# Side-chain changes in a minibinder against RNA polymerase Rpb4

The binder covered a largely helical surface of Rpb4, an RNA polymerase subunit from Rhabditida, where nonpolar side chains lay among charged ones and exposed backbone. The structures and binding effects described here came from computation rather than measurement.

Target sequence: MSEVFIKTLNYSRRLSRFKNRETIKAVRAIFSQKPLHKFEVAQIVNLCPETAEEAKALIPSLENKLEDDDLDEILRDLHSKKTFQ

Starting binder, 69 residues in three helices: SSEFLYIRLGEIVEEAGSKEEAIEGMEEFYNEMLKDYKSYKKNYGKSEKAKLMKEQLKITKKFIKDFKN

This is the structural model for those sequences.
């Protein structure tokens, strides 16, 4: 087992437990009942688009999965959760 | 921000039943990100978001390489 594997697993656990645990849970809850693949959710959170239009440009597979208004609402919720830190 | 990138990679490894399954999952994640990066860069050119996508690819590729060793 490599040092990088152990270090990255420990880093993920530390973020979950100490600094960002409540924020991470809140962010995951935004997406828990959405018809989105795990990689789409990860990319939305990682790239943090401002609008539905930007999200679909960054992540083309989102096209036709959600209405723009619904996606804009999700993004507003995401941004509020991330700024809470 | 790279925080959720490392969290997602850790989840893939944790959910895997073997080292081989973990590698496959992370490579699949990498390939999807690469496809989206190439599409975005082709259509919108260089930008701060394209730069972020490229950095995430580099981090993920290095993570997979180190995990294999």
């Amino acid at each position: 087992m490599s040092e990088v594997f152990i270090k990255t697993l420990n880093y993920s656990r530390r973020l979950s437990r100490f600094k960002n645990r409540e924020t991470i849970k809140a962010v995951r809850a935004i997406f828990s009942q959405k018809p989105l693949h795990k990689f789409e959710v990860a990319q939305i959170v990682n790239l943090c688009p401002e609008t539905a239009e930007e999200a679909k440009a960054l992540i083309p597979s989102l096209e036709n999965k959600l209405e723009d208004d619904d996606l804009d609402e999700i993004l507003r919720d995401l941004h509020s959760k991330k700024t809470f830190q | 921000s790279s925080e959720f990138l490392y969290i997602r990679l850790g989840e893939i490894v944790e959910e895997a039943g073997s080292k081989e399954e973990a590698i496959e999952g992370m490579e699949e994640f990498y390939n999807e990100m690469l496809k989206d990066y190439k599409s975005y860069k082709k259509n919108y050119g260089k930008s701060e978001k394209a730069k972020l996508m490229k950095e995430q690819l580099k981090i993920t590729k290095k993570f997979i390489k180190d995990f294999k060793n």

Below, residues of Rpb4 are always marked "target", and all others belong to the binder. Each variant was made from and compared with the working design, the best one up to that point.

## E3M and K49V

With E3M and K49V, the binder was predicted to bind far more loosely. E3 had only grazed target L15 and N20, whereas K49, in helix 3, had hydrogen-bonded to the backbone of target L47 and C48 and rested against target E54 and L58. The variant could not be placed reliably. Valine cannot make lysine's side-chain hydrogen bonds, a plausible cause, although neither change was tested alone.

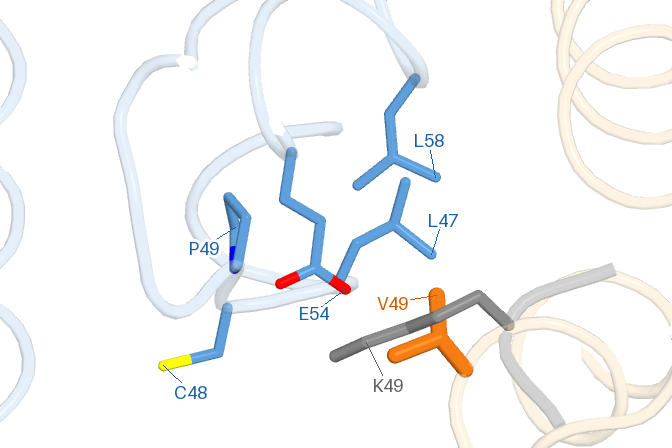
K49V near target L47, C48, E54 and L58, with the old side chain gray, the new one orange and target residues blue. Only one of the repeated predictions is pictured each time, with dashes for its possible hydrogen bonds; the discussion ignores those that don't recur across predictions.

## G10R

G10R left predicted target engagement about the same. G10, in helix 1, had no persistent contact, and the arginine reached target L9. The added contact brought no evident benefit, and the change was not kept.

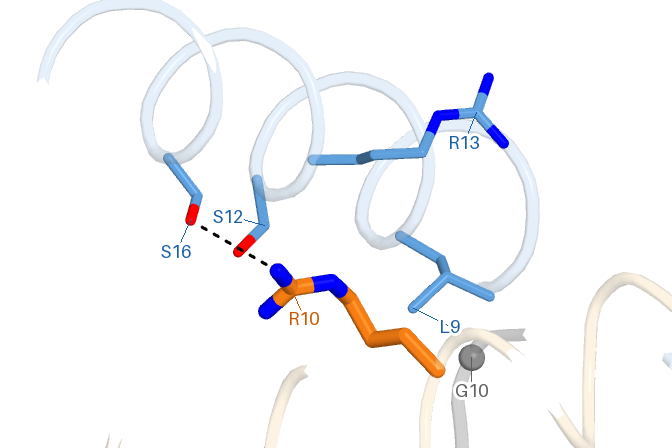
G10R beside target L9, S12, R13 and S16.

## E11L

E11L caused a large decrease in computed binding. E11, in helix 1, had formed a salt bridge with target R28, and with leucine there the binder had no dependable placement. Charge pairing with this arginine therefore appeared important.

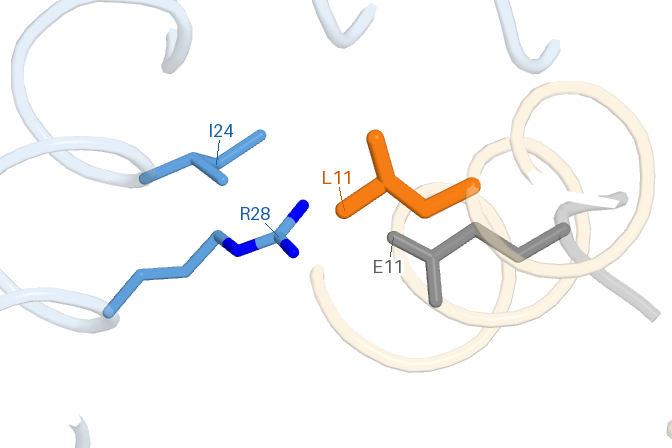
E11L with target I24 and R28.

## M33H and K49F

The M33H and K49F variant was expected to bind far less avidly. M33, in helix 2, had lain against target Q43, and K49 had bonded to the backbone of target L47 and C48. No clear binding mode emerged. Removing the lysine's amino group was again a possible cause, but the more polar histidine may have contributed.

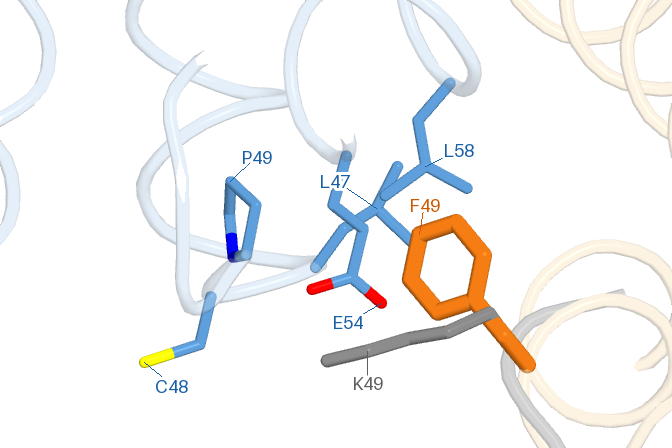
K49F with target L47, C48, E54 and L58.

## E14R

E14R made the modelled binding looser. E14, in helix 1, had leaned on target L9, which the arginine only brushed. Reduced packing, or a positive charge brought near target R13, may explain the loss.

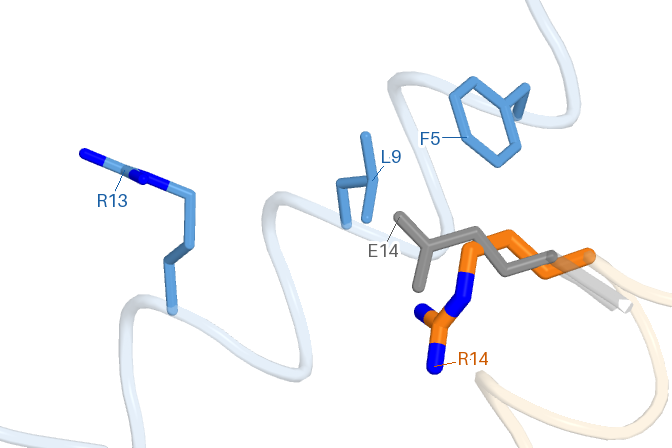
E14R beside target F5, L9 and R13.

## Y40F

Y40F improved predicted engagement and entered the working design. In helix 2, phenylalanine covered target A57 and L58 as tyrosine had, while contacts of M33 with target Q43 and of Y44 with target A57 fell away. The contacts alone did not explain the gain, but a ring without a hydroxyl may better suit this nonpolar patch.

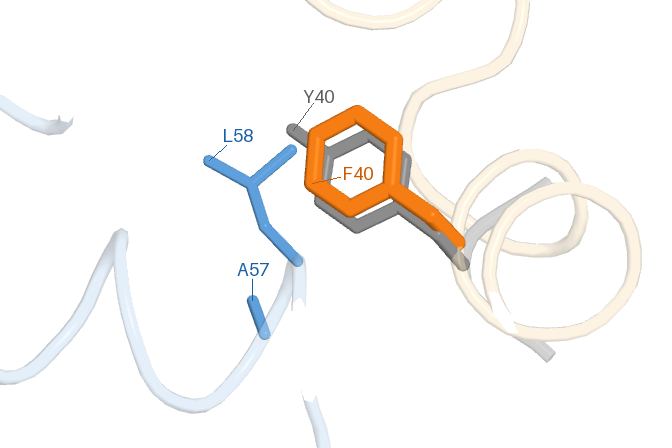
Y40F with target A57 and L58.

## F67V

Computed binding decreased with F67V. F67, in helix 3, had no lasting target contact; valine grazed target V4, and M33 regained target Q43. These contacts offered no clear reason for the decline, though the larger ring may have supported the binder's own fold.

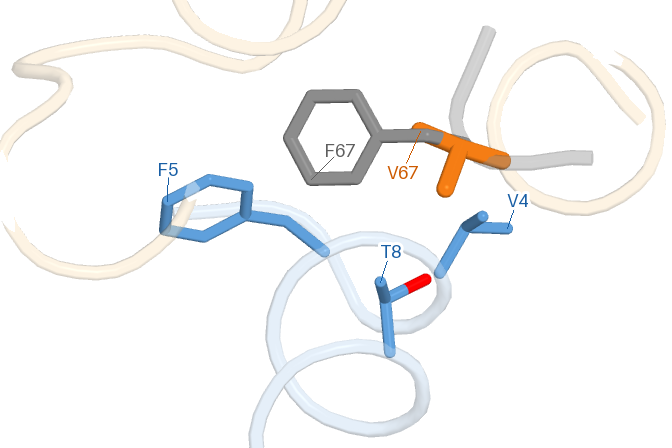
F67V near target V4, F5 and T8.

## V13I and M53H

The V13I and M53H variant was predicted to bind much less avidly. V13 had no stable contact in the working design, and isoleucine reached target F5. M53, in helix 3, had spanned target L47 and L58, but histidine kept only the former, and K49 also lost target L58. A polar ring may fit these leucines poorly, although its effect was not isolated.

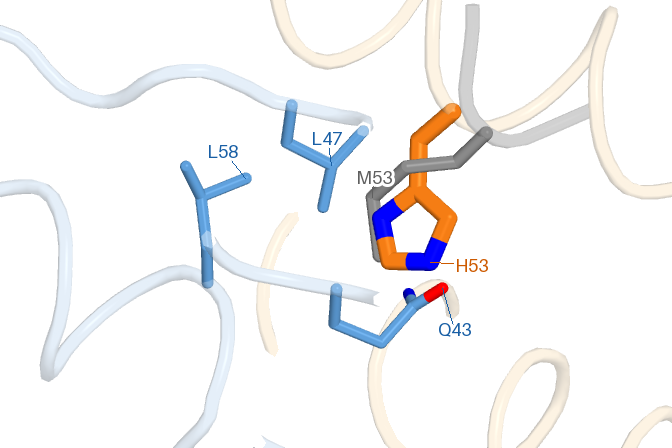
M53H with target Q43, L47 and L58.

## E14Y and L52S

Together, E14Y and L52S gave far looser predicted binding. E14 by then made no consistent contact, while L52, in helix 3, sat against target L47. The variant had no reliable position on the target. Small, polar serine would give up nonpolar packing, but the tyrosine could also have been responsible.

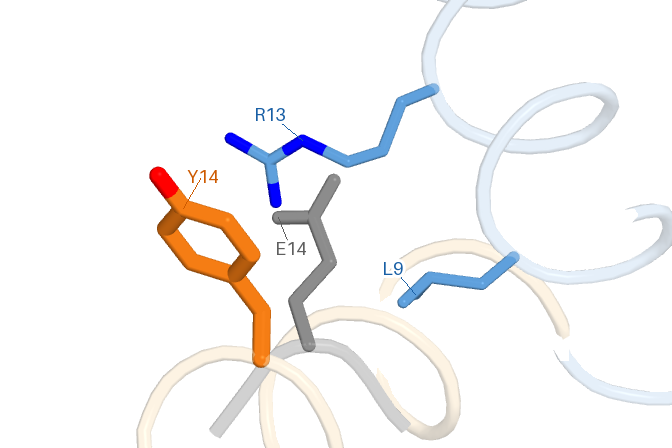
E14Y near target L9 and R13.

## E11W and V13E

E11W with V13E sharply reduced modelled engagement. E11 had paired with target R28, and V13 had lacked a regular partner; the variant's contacts could not be assigned with confidence. As with E11L, the result was consistent with a need for the salt bridge, though the new charge at position 13 complicated that reading.

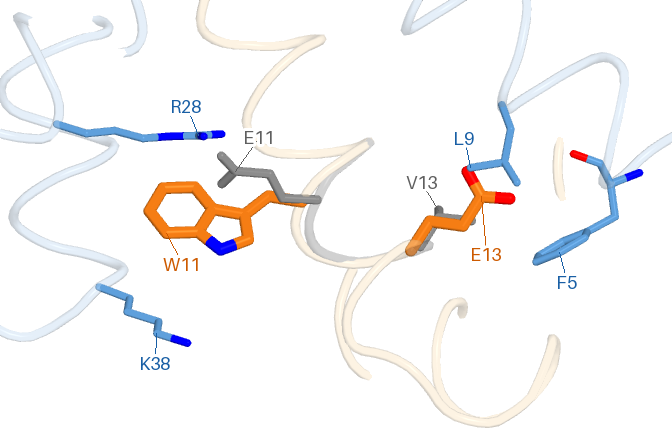
E11W and V13E with target F5, L9, R28 and K38.

## I7L

I7L produced essentially no difference in computed binding and was not retained. Either side chain lay against target I24 from helix 1, suggesting that this nonpolar contact tolerated a different branching pattern.

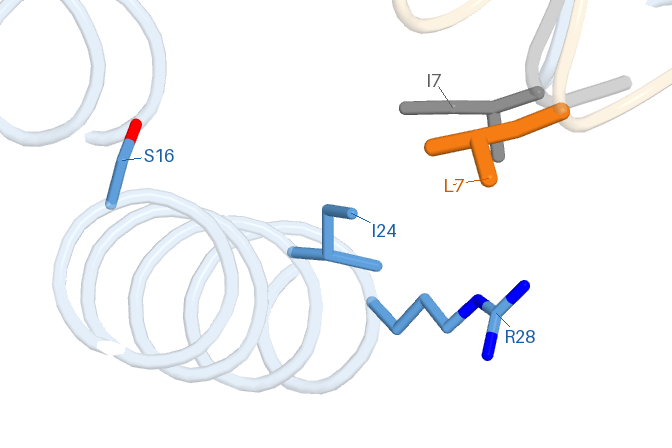
I7L beside target S16, I24 and R28.

## E32L and Q56Y

The E32L and Q56Y variant was expected to bind more avidly, and both changes joined Y40F in the working design. In helix 2, leucine replaced a charged side chain against target F39, plausibly a better match for an aromatic ring. In helix 3, tyrosine preserved the glutamine's hydrogen bond to the backbone of target N46 and added packing against target N46 and L47. Either change, or both, could have supplied the gain.

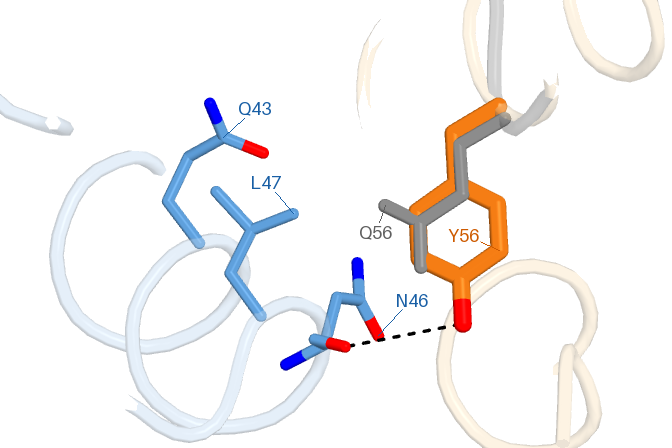
Q56Y with target Q43, N46 and L47.

## F29L and M53L

With F29L and M53L, the binder was predicted to hold the target far more loosely. F29, in helix 2, had covered target F39 and A42, and M53 had contacted target L47 and L58. No trustworthy placement remained. Since both replacements were nonpolar, shape or reach probably mattered at one or both sites.

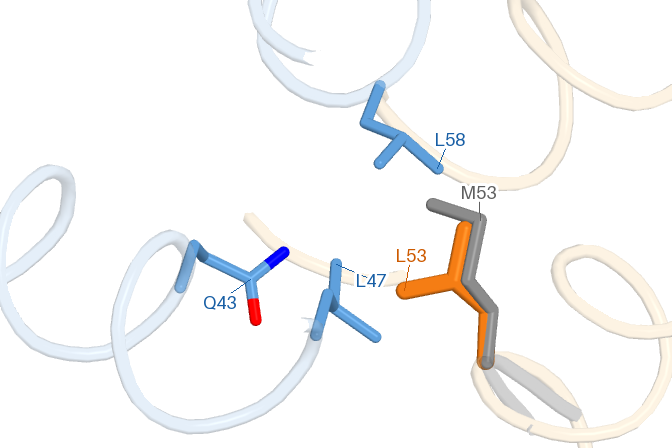
M53L with target Q43, L47 and L58.

## F4P

F4P reduced predicted engagement. F4, in helix 1, had nestled among target I24, V27, V45 and K82, whereas proline merely skimmed target L15 and S16. The binder shifted, E3 lost its hydrogen bond to target N20, and I7 left target I24, although M33 met target Q43. Proline lacks the aromatic bulk and may also have disturbed the start of the helix.

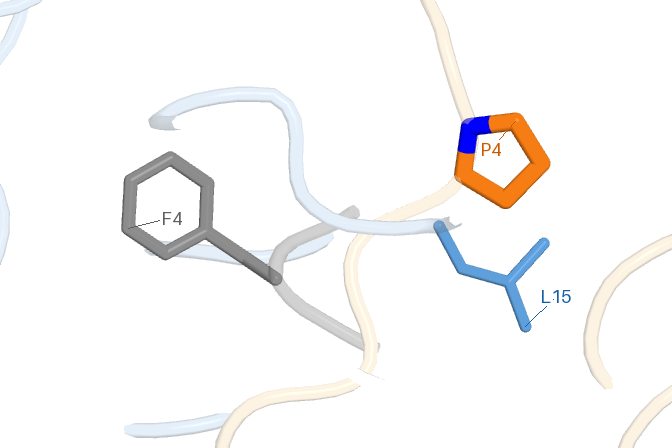
F4P near target L15.

## Y6E

Y6E made no appreciable difference to computed binding and was not carried forward. Neither the working design's tyrosine nor the glutamate held a persistent target contact, which may explain the tolerance. The binder did shift, and F4 lost target I24, without evident cost.

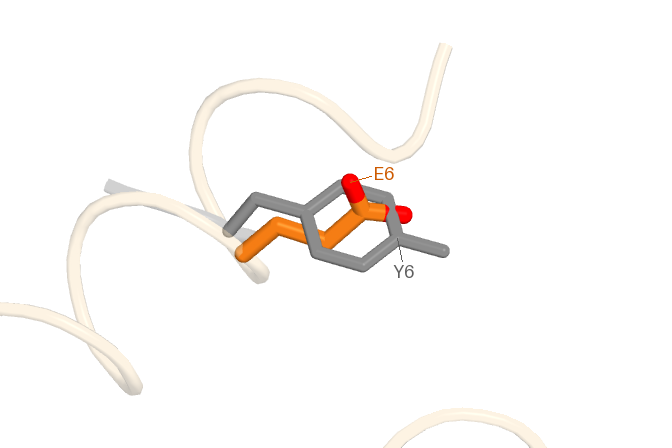
Y6E, with no target residue close enough to be drawn.

## I7E and Y44R

The I7E and Y44R variant was expected to bind far less avidly. Position 7 exchanged its contact with target I24 for packing and a salt bridge with target R28. Position 44, in helix 2, only grazed target A57 before and after. The new salt bridge may have been a poor trade for nonpolar packing, though a cost from Y44R could not be excluded.

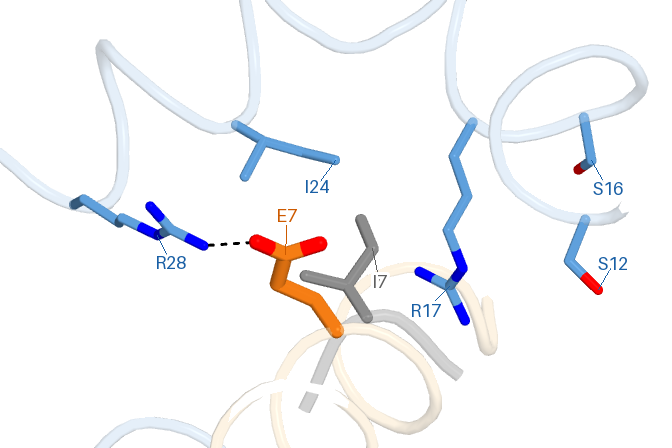
I7E with target S16, R17, I24 and R28.

## E3N and K49I

E3N with K49I loosened the modelled binding greatly. In the working design, E3 touched and hydrogen-bonded to target N20, and K49 still bonded to the backbone of target L47 and C48. The variant's placement was uncertain. Isoleucine, like valine and phenylalanine, has no side-chain donor, which may account for the loss, but shortening E3 could also have mattered.

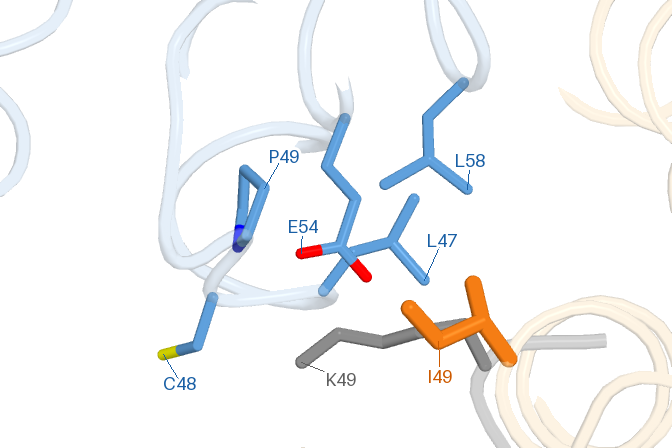
K49I with target L47, C48, E54 and L58.

## E14Y and L52M

E14Y with L52M brought a large decrease in predicted binding. Tyrosine brushed target F5 where glutamate had no regular contact, methionine retained the leucine's contact with target L47, and M33 gained target Q43. These small differences did not explain the drop. Both variants containing E14Y fared badly, but both also altered L52.

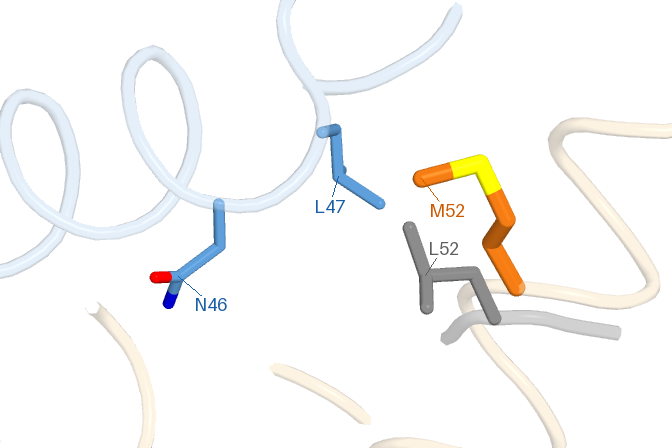
L52M beside target N46 and L47.

## The final design: E32L, Y40F and Q56Y

The best design overall carried E32L, Y40F and Q56Y. It was predicted to bind far better than the starting binder, and its interface was modelled with confidence.

Final sequence: SSEFLYIRLGEIVEEAGSKEEAIEGMEEFYNLMLKDYKSFKKNYGKSEKAKLMKEYLKITKKFIKDFKN

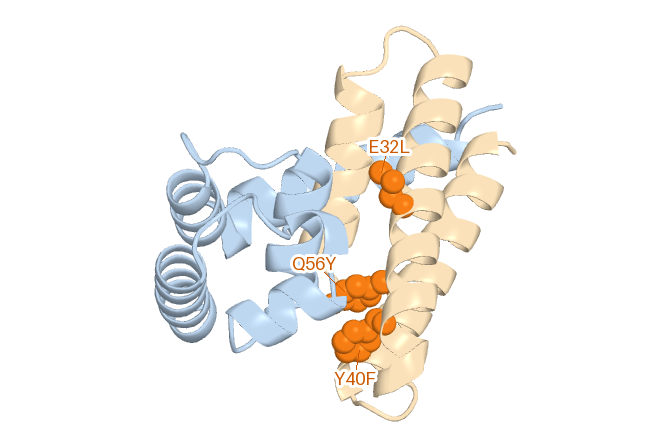
The final complex, with the target pale blue, the binder pale orange and the side chains of E32L, Y40F and Q56Y as orange spheres.

## What the predictions favored

The predictions favored well-fitted nonpolar side chains across the helices. In helix 1, aromatic F4 covered target I24, V27 and V45, while position 7 accepted isoleucine or leucine. In helix 2, F29, L32 and M33 gathered around target F39, and phenylalanine was preferred to tyrosine at position 40, against target A57 and L58. In helix 3, L52, M53 and Y56 converged on target L47. The benefit of L32 and Y56 was established only as a pair.

The favored polar groups had specific partners: acidic E11 with target R28, K49 with the backbone of target L47 and C48, and Y56 with the backbone of target N46. E11 was supported by a single change, whereas K49 was only ever replaced alongside another residue. The salt bridge between E15 and target K38 persisted but was never tested.

Single changes argued against proline at position 4, leucine at 11, arginine at 14 and valine at 67, while those tried at positions 6 and 10 were neutral. Paired changes suggested, less conclusively, avoiding nonpolar residues at 49, a charge at 7, and even conservative replacements of F29, L52 or M53.